Engineer: The target is a phosphatase from Mammaliicoccus, possibly a single domain of it: MDKVERIIKTIKAEKNRTDKHFKGIEFNIRQNEVVMIFDYDETVNNVKQDPHYIKHNKDPEWLTLEELEKIQQALHEQNIHFIERRDEFM

The starting nanobody, numbered sequentially along its chain, is: QVQLQESGGGLVQAGGSLRLSCAGSGRTSRILEMAWFRQAPGKEREFVSSIFIQFAYPVYRDSVKGRFTIARDNAANAVYLQMNSLKPEDTAVYYCAAKRFSSYDIYWGQGTQVTVSS

Predicted complex (target, then binder):
């Protein structure tokens, strides 16, 4: 299974999770590098966060621009919410 | 709203070290990334380092790689910048910044002065 297919399968699985509320994907474009980040509706809203909740989120994915385009096309077809930003930190 | 407070600036001789801290308060849930910027007199503010809070993944400006280290605390409400092998060129006001998920807003601290003498 290639990288793009694996990532799409993972996103679909996270959308269907019942134990954690997946909100969508954030893509951060930094020069020639794209970081894809899974966004969740976190239940901990206090200032002191439980470190264990971070461990349960899916890890980011690093993408090429070609991979980004393929994944975004699939997300659009599945009506999965995503935000794309060009990072002004760089 | 997120409030950011920097500390740890000061005067140091070239080759020395400083550790900057930035503490976040207020609506610190859903912070995506925290960063350090710096601005020297007469120059534009420039990126120094950032960290994606959930993953503790650091990013560095090329000129500081190997000398500066960014880290977060376990509660993910504060970040640190360890600055080693300081050079006079590192003299600047250092600003902490934060971004939240689903927002283009950037929250800024007030800055802390770092002065590196020859």
């Amino acid at each position: 299974m290639d990288k793009v297919e694996r990532i799409i399968k993972t996103i679909k699985a996270e959308k269907n999770r019942t134990d954690k509320h997946f909100k969508g994907i954030e893509f951060n474009i930094r020069q020639n590098e794209v970081v894809m980040i899974f966004d969740y509706d976190e239940t901990v809203n206090n200032v002191k966060q439980d470190p264990h909740y971070i461990k349960h989120n899916k890890d980011p994915e690093w993408l090429t621009l070609e991979e980004l385009e393929k994944i975004q096309q699939a997300l659009h077809e599945q009506n999965i919410h995503f935000i794309e930003r060009r990072d002004e930190f760089m | 709203q997120v409030q950011l407070q920097e500390s740890g600036g000061g005067l140091v001789q070239a080759g020395g070290s400083l550790r900057l801290s930035c503490a976040g308060s207020g609506r610190t849930s859903r912070i995506l990334e925290m960063a350090w910027f710096r601005q020297a007199p007469g120059k534009e503010r420039e990126f120094v380092s950032s960290i994606f809070i959930q993953f503790a993944y650091p990013v560095y400006r090329d000129s500081v790689k190997g000398r500066f280290t960014i880290a977060r605390d376990n509660a993910a409400n504060a970040v640190y910048l360890q600055m080693n092998s300081l050079k006079p060129e590192d003299t600047a006001v250092y600003y902490c910044a934060a971004k939240r998920f689903s927002s283009y807003d950037i929250y800024w601290g007030q800055g802390t002065q770092v002065t590196v003498s020859s």

Analyst: None of these binders has been made or tested, so every structure and binding effect here is a prediction.

Engineer: What does A97->Y do in the nanobody's CDR3?

Analyst: It ranks far lower than the start. Alanine lies against the target's F89, whereas the tyrosine variant has no reliable pose. The likely reason is that there is no room for a second ring there.

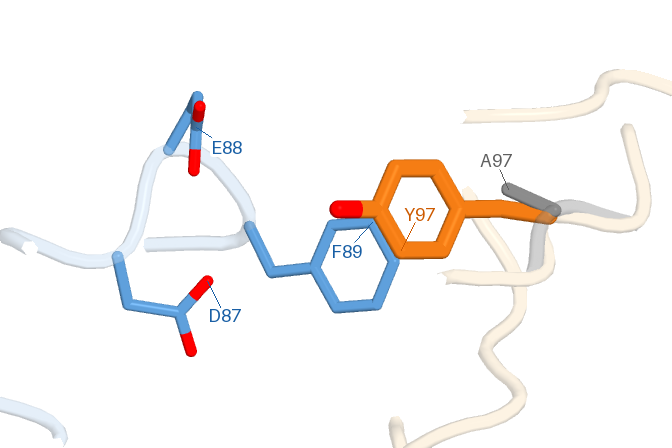
A97->Y overlaid on the earlier pose near target D87, E88 and F89, with the old side chain gray, the new orange and target residues blue. Only one of the repeated predictions is pictured each time, with dashes for its possible hydrogen bonds; the text counts only contacts that most of the models share.

Engineer: And F52->H, in CDR2?

Analyst: That is predicted to impair binding. The phenylalanine rests on target N28, R30 and I37, and with histidine the complex becomes uncertain. A smaller, more polar ring probably covers this strand surface less well.

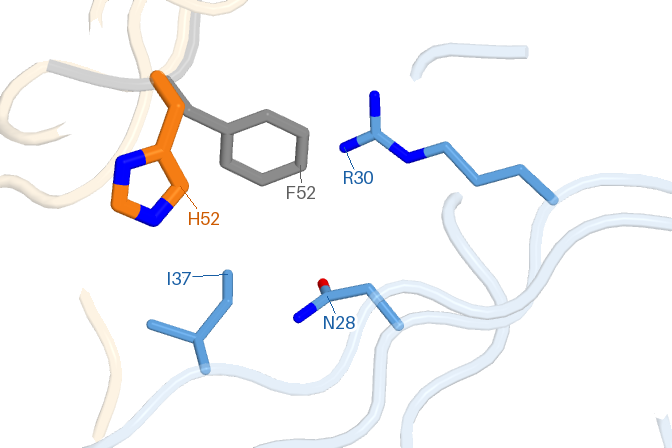
F52->H overlaid on the earlier pose, with target N28, R30 and I37.

Engineer: How does K99->S + I106->E fare in CDR3?

Analyst: It is far inferior by the score. K99 forms salt bridges with target D87 and E88, despite lying near the positive R30 and R85, and both K99 and I106 touch target F89. The variant cannot be placed confidently. Losing a positive charge and adding a negative one near an acidic loop may hurt, but the two effects cannot be separated.

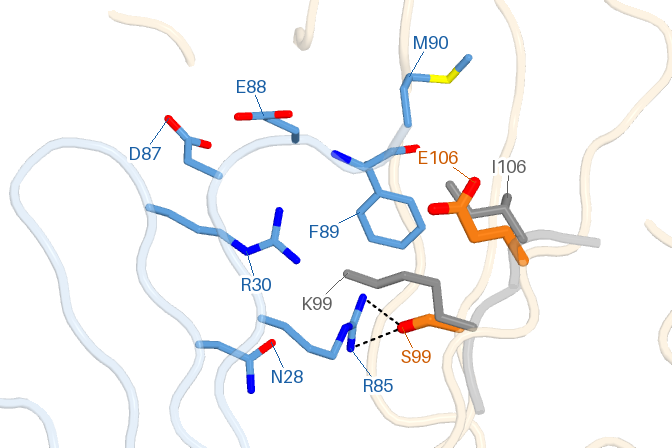
K99->S + I106->E, with target residues including R85, D87, E88 and F89.

Engineer: What about S50->G + F52->A in CDR2?

Analyst: The predicted effect is strongly negative. S50 only grazes target R30 and F89, while alanine at 52 removes the ring covering target N28, R30 and I37. No dependable pose emerges. The missing ring is a plausible cause, though the glycine may contribute.

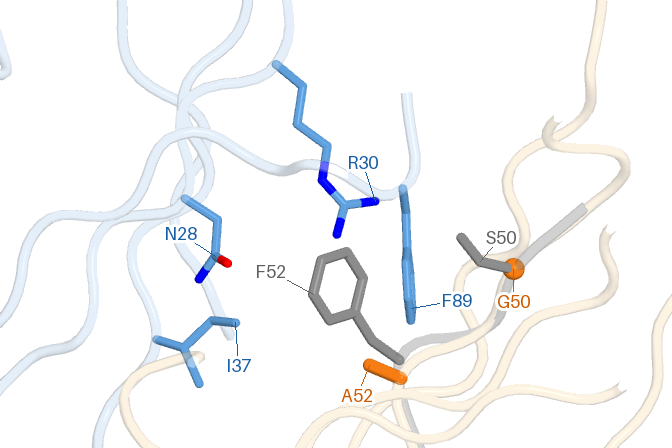
S50->G + F52->A overlaid on the earlier pose, with target N28, R30, I37 and F89.

Engineer: Suppose the step is A35->L + Y104->G.

Analyst: It ranks much lower. A35 in CDR1 touches target F89, and Y104 in CDR3 hydrogen-bonds to the backbone of target E84. The variant's placement is unclear. Leucine could crowd F89 and glycine cannot make that side-chain bond, so either mutation could be responsible.

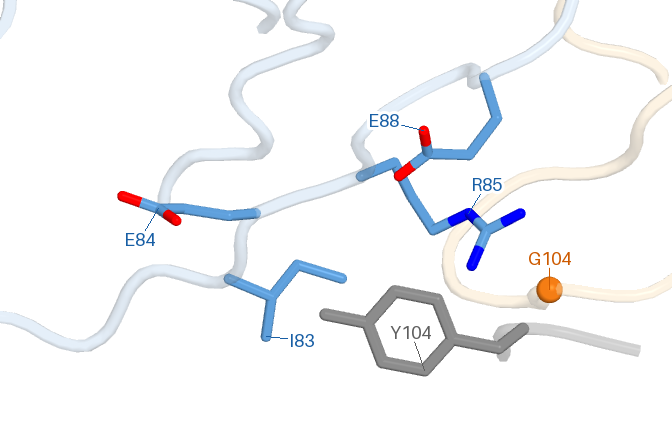
Y104->G, with target I83, E84, R85 and E88.

Engineer: What happens with I106->A alone?

Analyst: It is computed to be unfavorable, and the pose is again uncertain. Isoleucine supplies nonpolar contact with target F89, which alanine may be too short to reach.

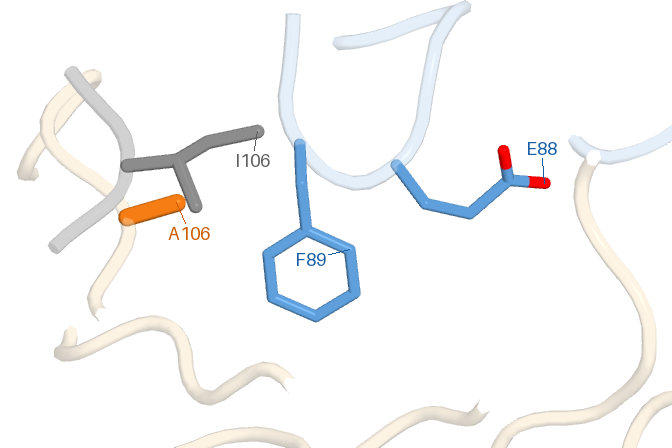
I106->A, with target E88 and F89.

Engineer: And R30->I, in the nanobody's CDR1?

Analyst: It is predicted to impair binding severely. Although close to the target's positive K23, the arginine makes a salt bridge with target D39 and a hydrogen bond to the Y40 backbone. Isoleucine's side chain can make neither, which may be why no convincing pose is found.

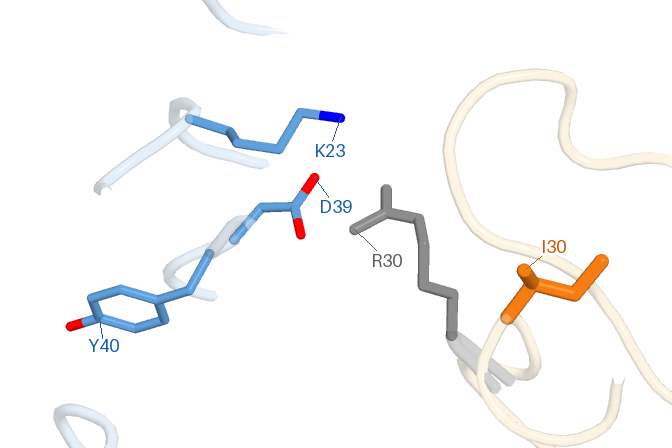
R30->I overlaid on the earlier pose, with target K23, D39 and Y40.

Engineer: How does Y104->H compare?

Analyst: It ranks higher than the start and becomes the running best. Tyrosine's hydrogen bond to the target E84 backbone gives way to one between histidine and target E88. The shorter polar ring seems better placed for that acidic partner.

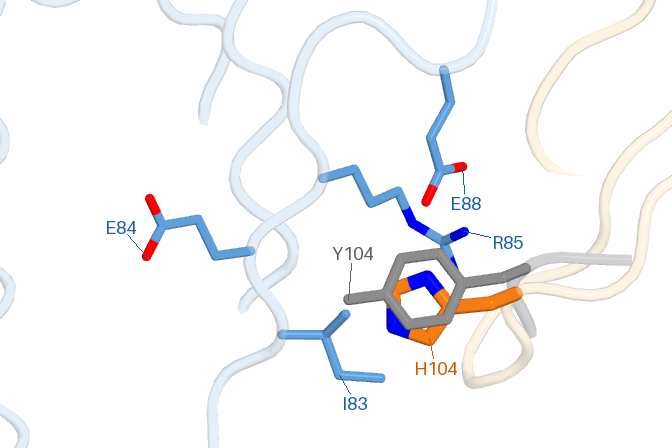
Y104->H, with target I83, E84, R85 and E88.

Engineer: With that histidine in place, what does Q54->N do in CDR2?

Analyst: It is inferior by the score, so glutamine stays. Q54 brushes target Y53 and N57, while the shorter asparagine holds no consistent contact. Elsewhere, nanobody L32 loses its packing against target R85. A small shift in the fit could be involved, but these contacts explain little.

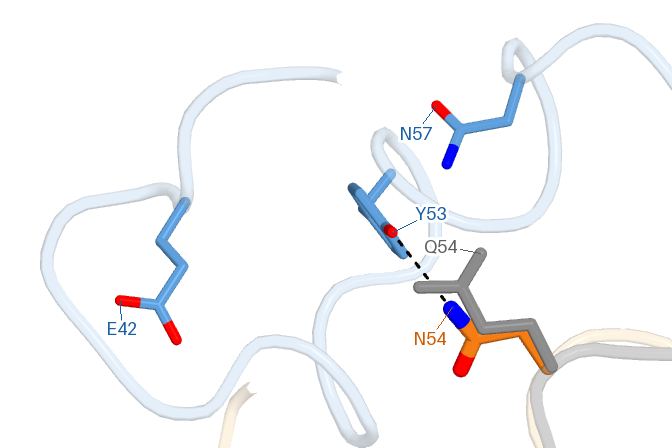
Q54->N, with target E42, Y53 and N57.

Engineer: What about K99->N + R100->L in CDR3?

Analyst: The pair is predicted to improve binding and joins the running best. Asparagine replaces lysine's salt bridge to target E88 with a hydrogen bond and still touches F89. Leucine keeps the backbone hydrogen bond from position 100 to target R85. Removing two positive charges may ease repulsion from target R30 and R85, though neither mutation can be credited alone.

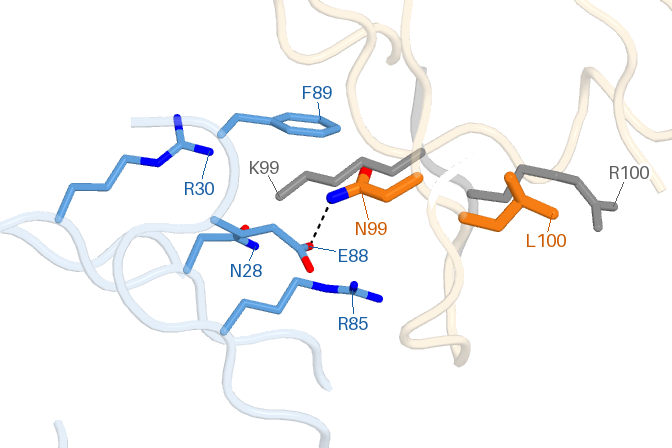
K99->N + R100->L, with target N28, R30, R85, E88 and F89.

Engineer: And if that leucine changes, with L100->F?

Analyst: It ranks about level, so leucine remains. Both residues bond to target R85 through their backbone, which may explain why the size of the side chain matters little.

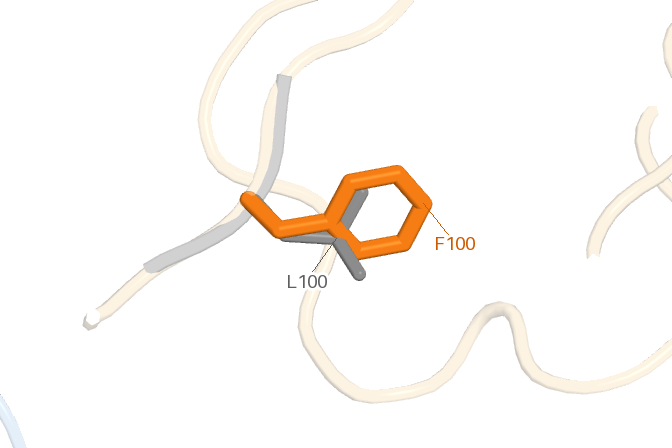
L100->F, with no target residue near enough to be drawn.

Engineer: What comes of S102->G, in the same loop?

Analyst: It is superior by the score and is carried forward. Serine hydrogen-bonds to target D39 and, through its backbone, to target E26. Glycine keeps only the backbone bond, so the contacts do not explain the gain. Its flexibility might let the loop settle more comfortably.

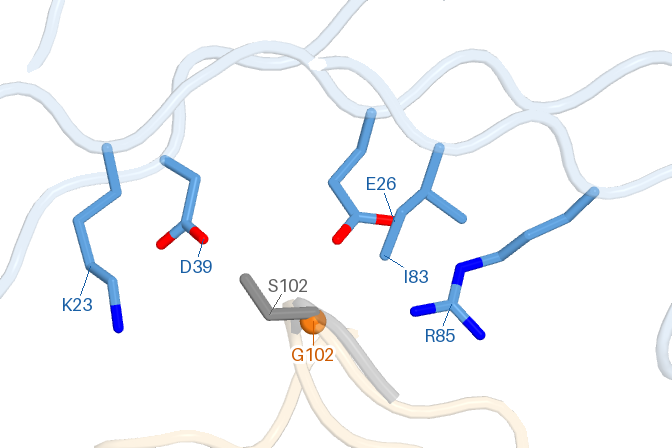
S102->G, with target residues including E26 and D39.

Engineer: How about R30->G in the nanobody's CDR1?

Analyst: It is computed to be highly unfavorable against the running best. The salt bridge to target D39 and the bond to the Y40 backbone disappear, and glycine makes no lasting contact. Together with the isoleucine result, this suggests that arginine's reach and charged tip matter here.

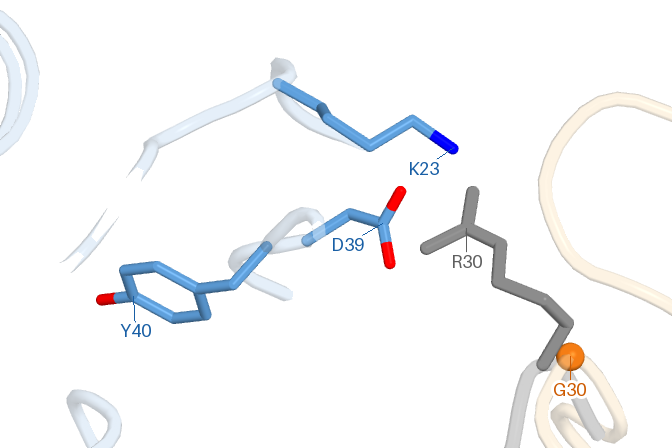
R30->G, with target K23, D39 and Y40.

Engineer: What does N99->T do?

Analyst: Its predicted effect is negative, and asparagine is retained. Threonine still touches target F89 but lacks the hydrogen bond to E88, probably because its hydroxyl does not extend as far as the amide.

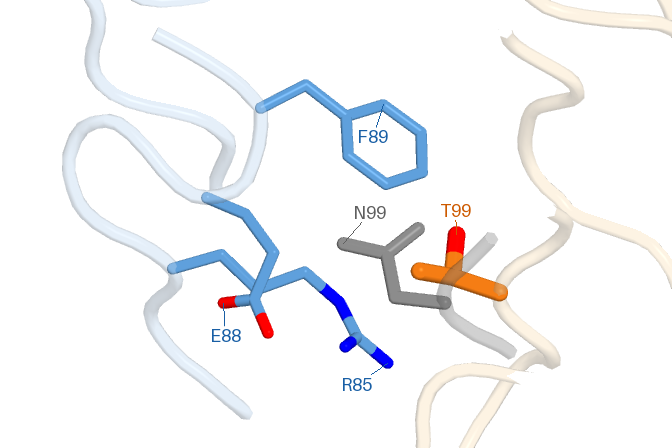
N99->T, with target R85, E88 and F89.

Engineer: And H104->N?

Analyst: It ranks lower than the running best. By now histidine makes only light contact with target I83, E84, R85 and E88, and asparagine skims just R85 and E88. Nanobody R27 gains a salt bridge with target E42, evidently without compensating. Histidine may fill this spot better, but such faint contacts are weak evidence.

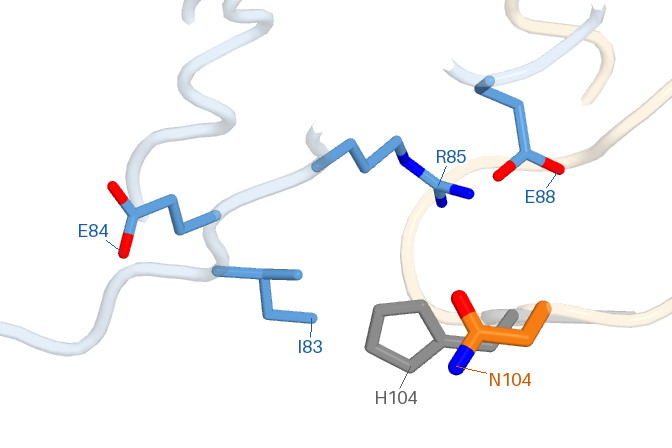
H104->N, with target I83, E84, R85 and E88.

Engineer: What about E33->W in the nanobody's CDR1?

Analyst: It is predicted to impair binding greatly. The glutamate forms a salt bridge with the target's R30 and lies against its F89, while the tryptophan variant has no trustworthy pose. Tryptophan removes the charge pairing and probably crowds the site too.

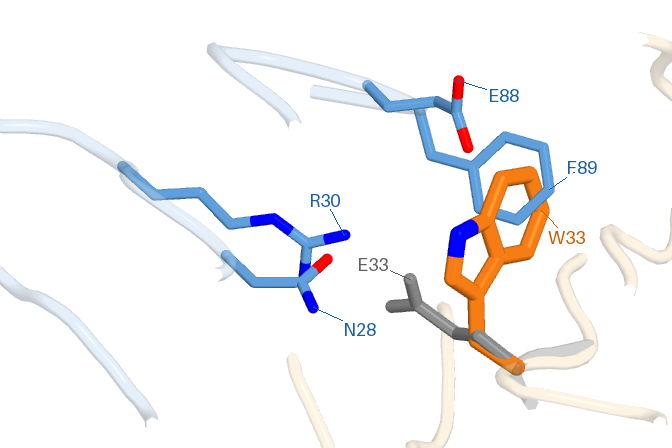
E33->W overlaid on the earlier pose, with target N28, R30, E88 and F89.

Engineer: Which design comes out best overall?

Analyst: The one carrying K99->N + R100->L + S102->G + Y104->H, all in CDR3. It ranks far higher than the start, and its predicted interface is moderately confident.

Its sequence is: QVQLQESGGGLVQAGGSLRLSCAGSGRTSRILEMAWFRQAPGKEREFVSSIFIQFAYPVYRDSVKGRFTIARDNAANAVYLQMNSLKPEDTAVYYCAANLFGSHDIYWGQGTQVTVSS

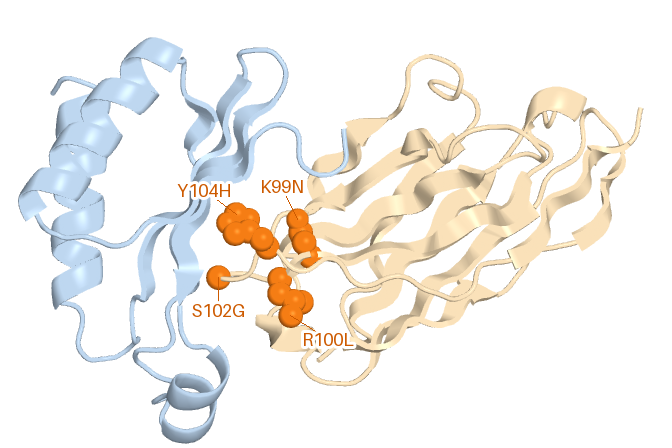
The whole final complex, with the target pale blue, the nanobody pale orange and the side chains that differ from the start as orange spheres.

Engineer: So what does this target want from a binder?

Analyst: The predictions favor a snug pocket around target F89, lined by nanobody E33, A35, F37, F47, A97, N99 and I106. That suggests a small residue at 97, possibly also at 35, and a sizeable nonpolar one at 106. They also favor aromatic cover for the target's strands, with nanobody F52 over N28, R30, V35 and I37. Nanobody F55 and F101 flank I37 too, though neither is varied here.

Two charge pairs appear important: nanobody R30 with target D39, and nanobody E33 with target R30. In CDR3, the favored set is an asparagine at 99 that reaches target E88, leucine or phenylalanine at 100, glycine at 102 and histidine at 104, with backbone bonds to target E26 and R85 preserved. Glutamine is preferred to asparagine at 54.

The predictions argue against forcing large rings in beside target F89, shrinking the nanobody's F52 or I106, or giving up either charge pair.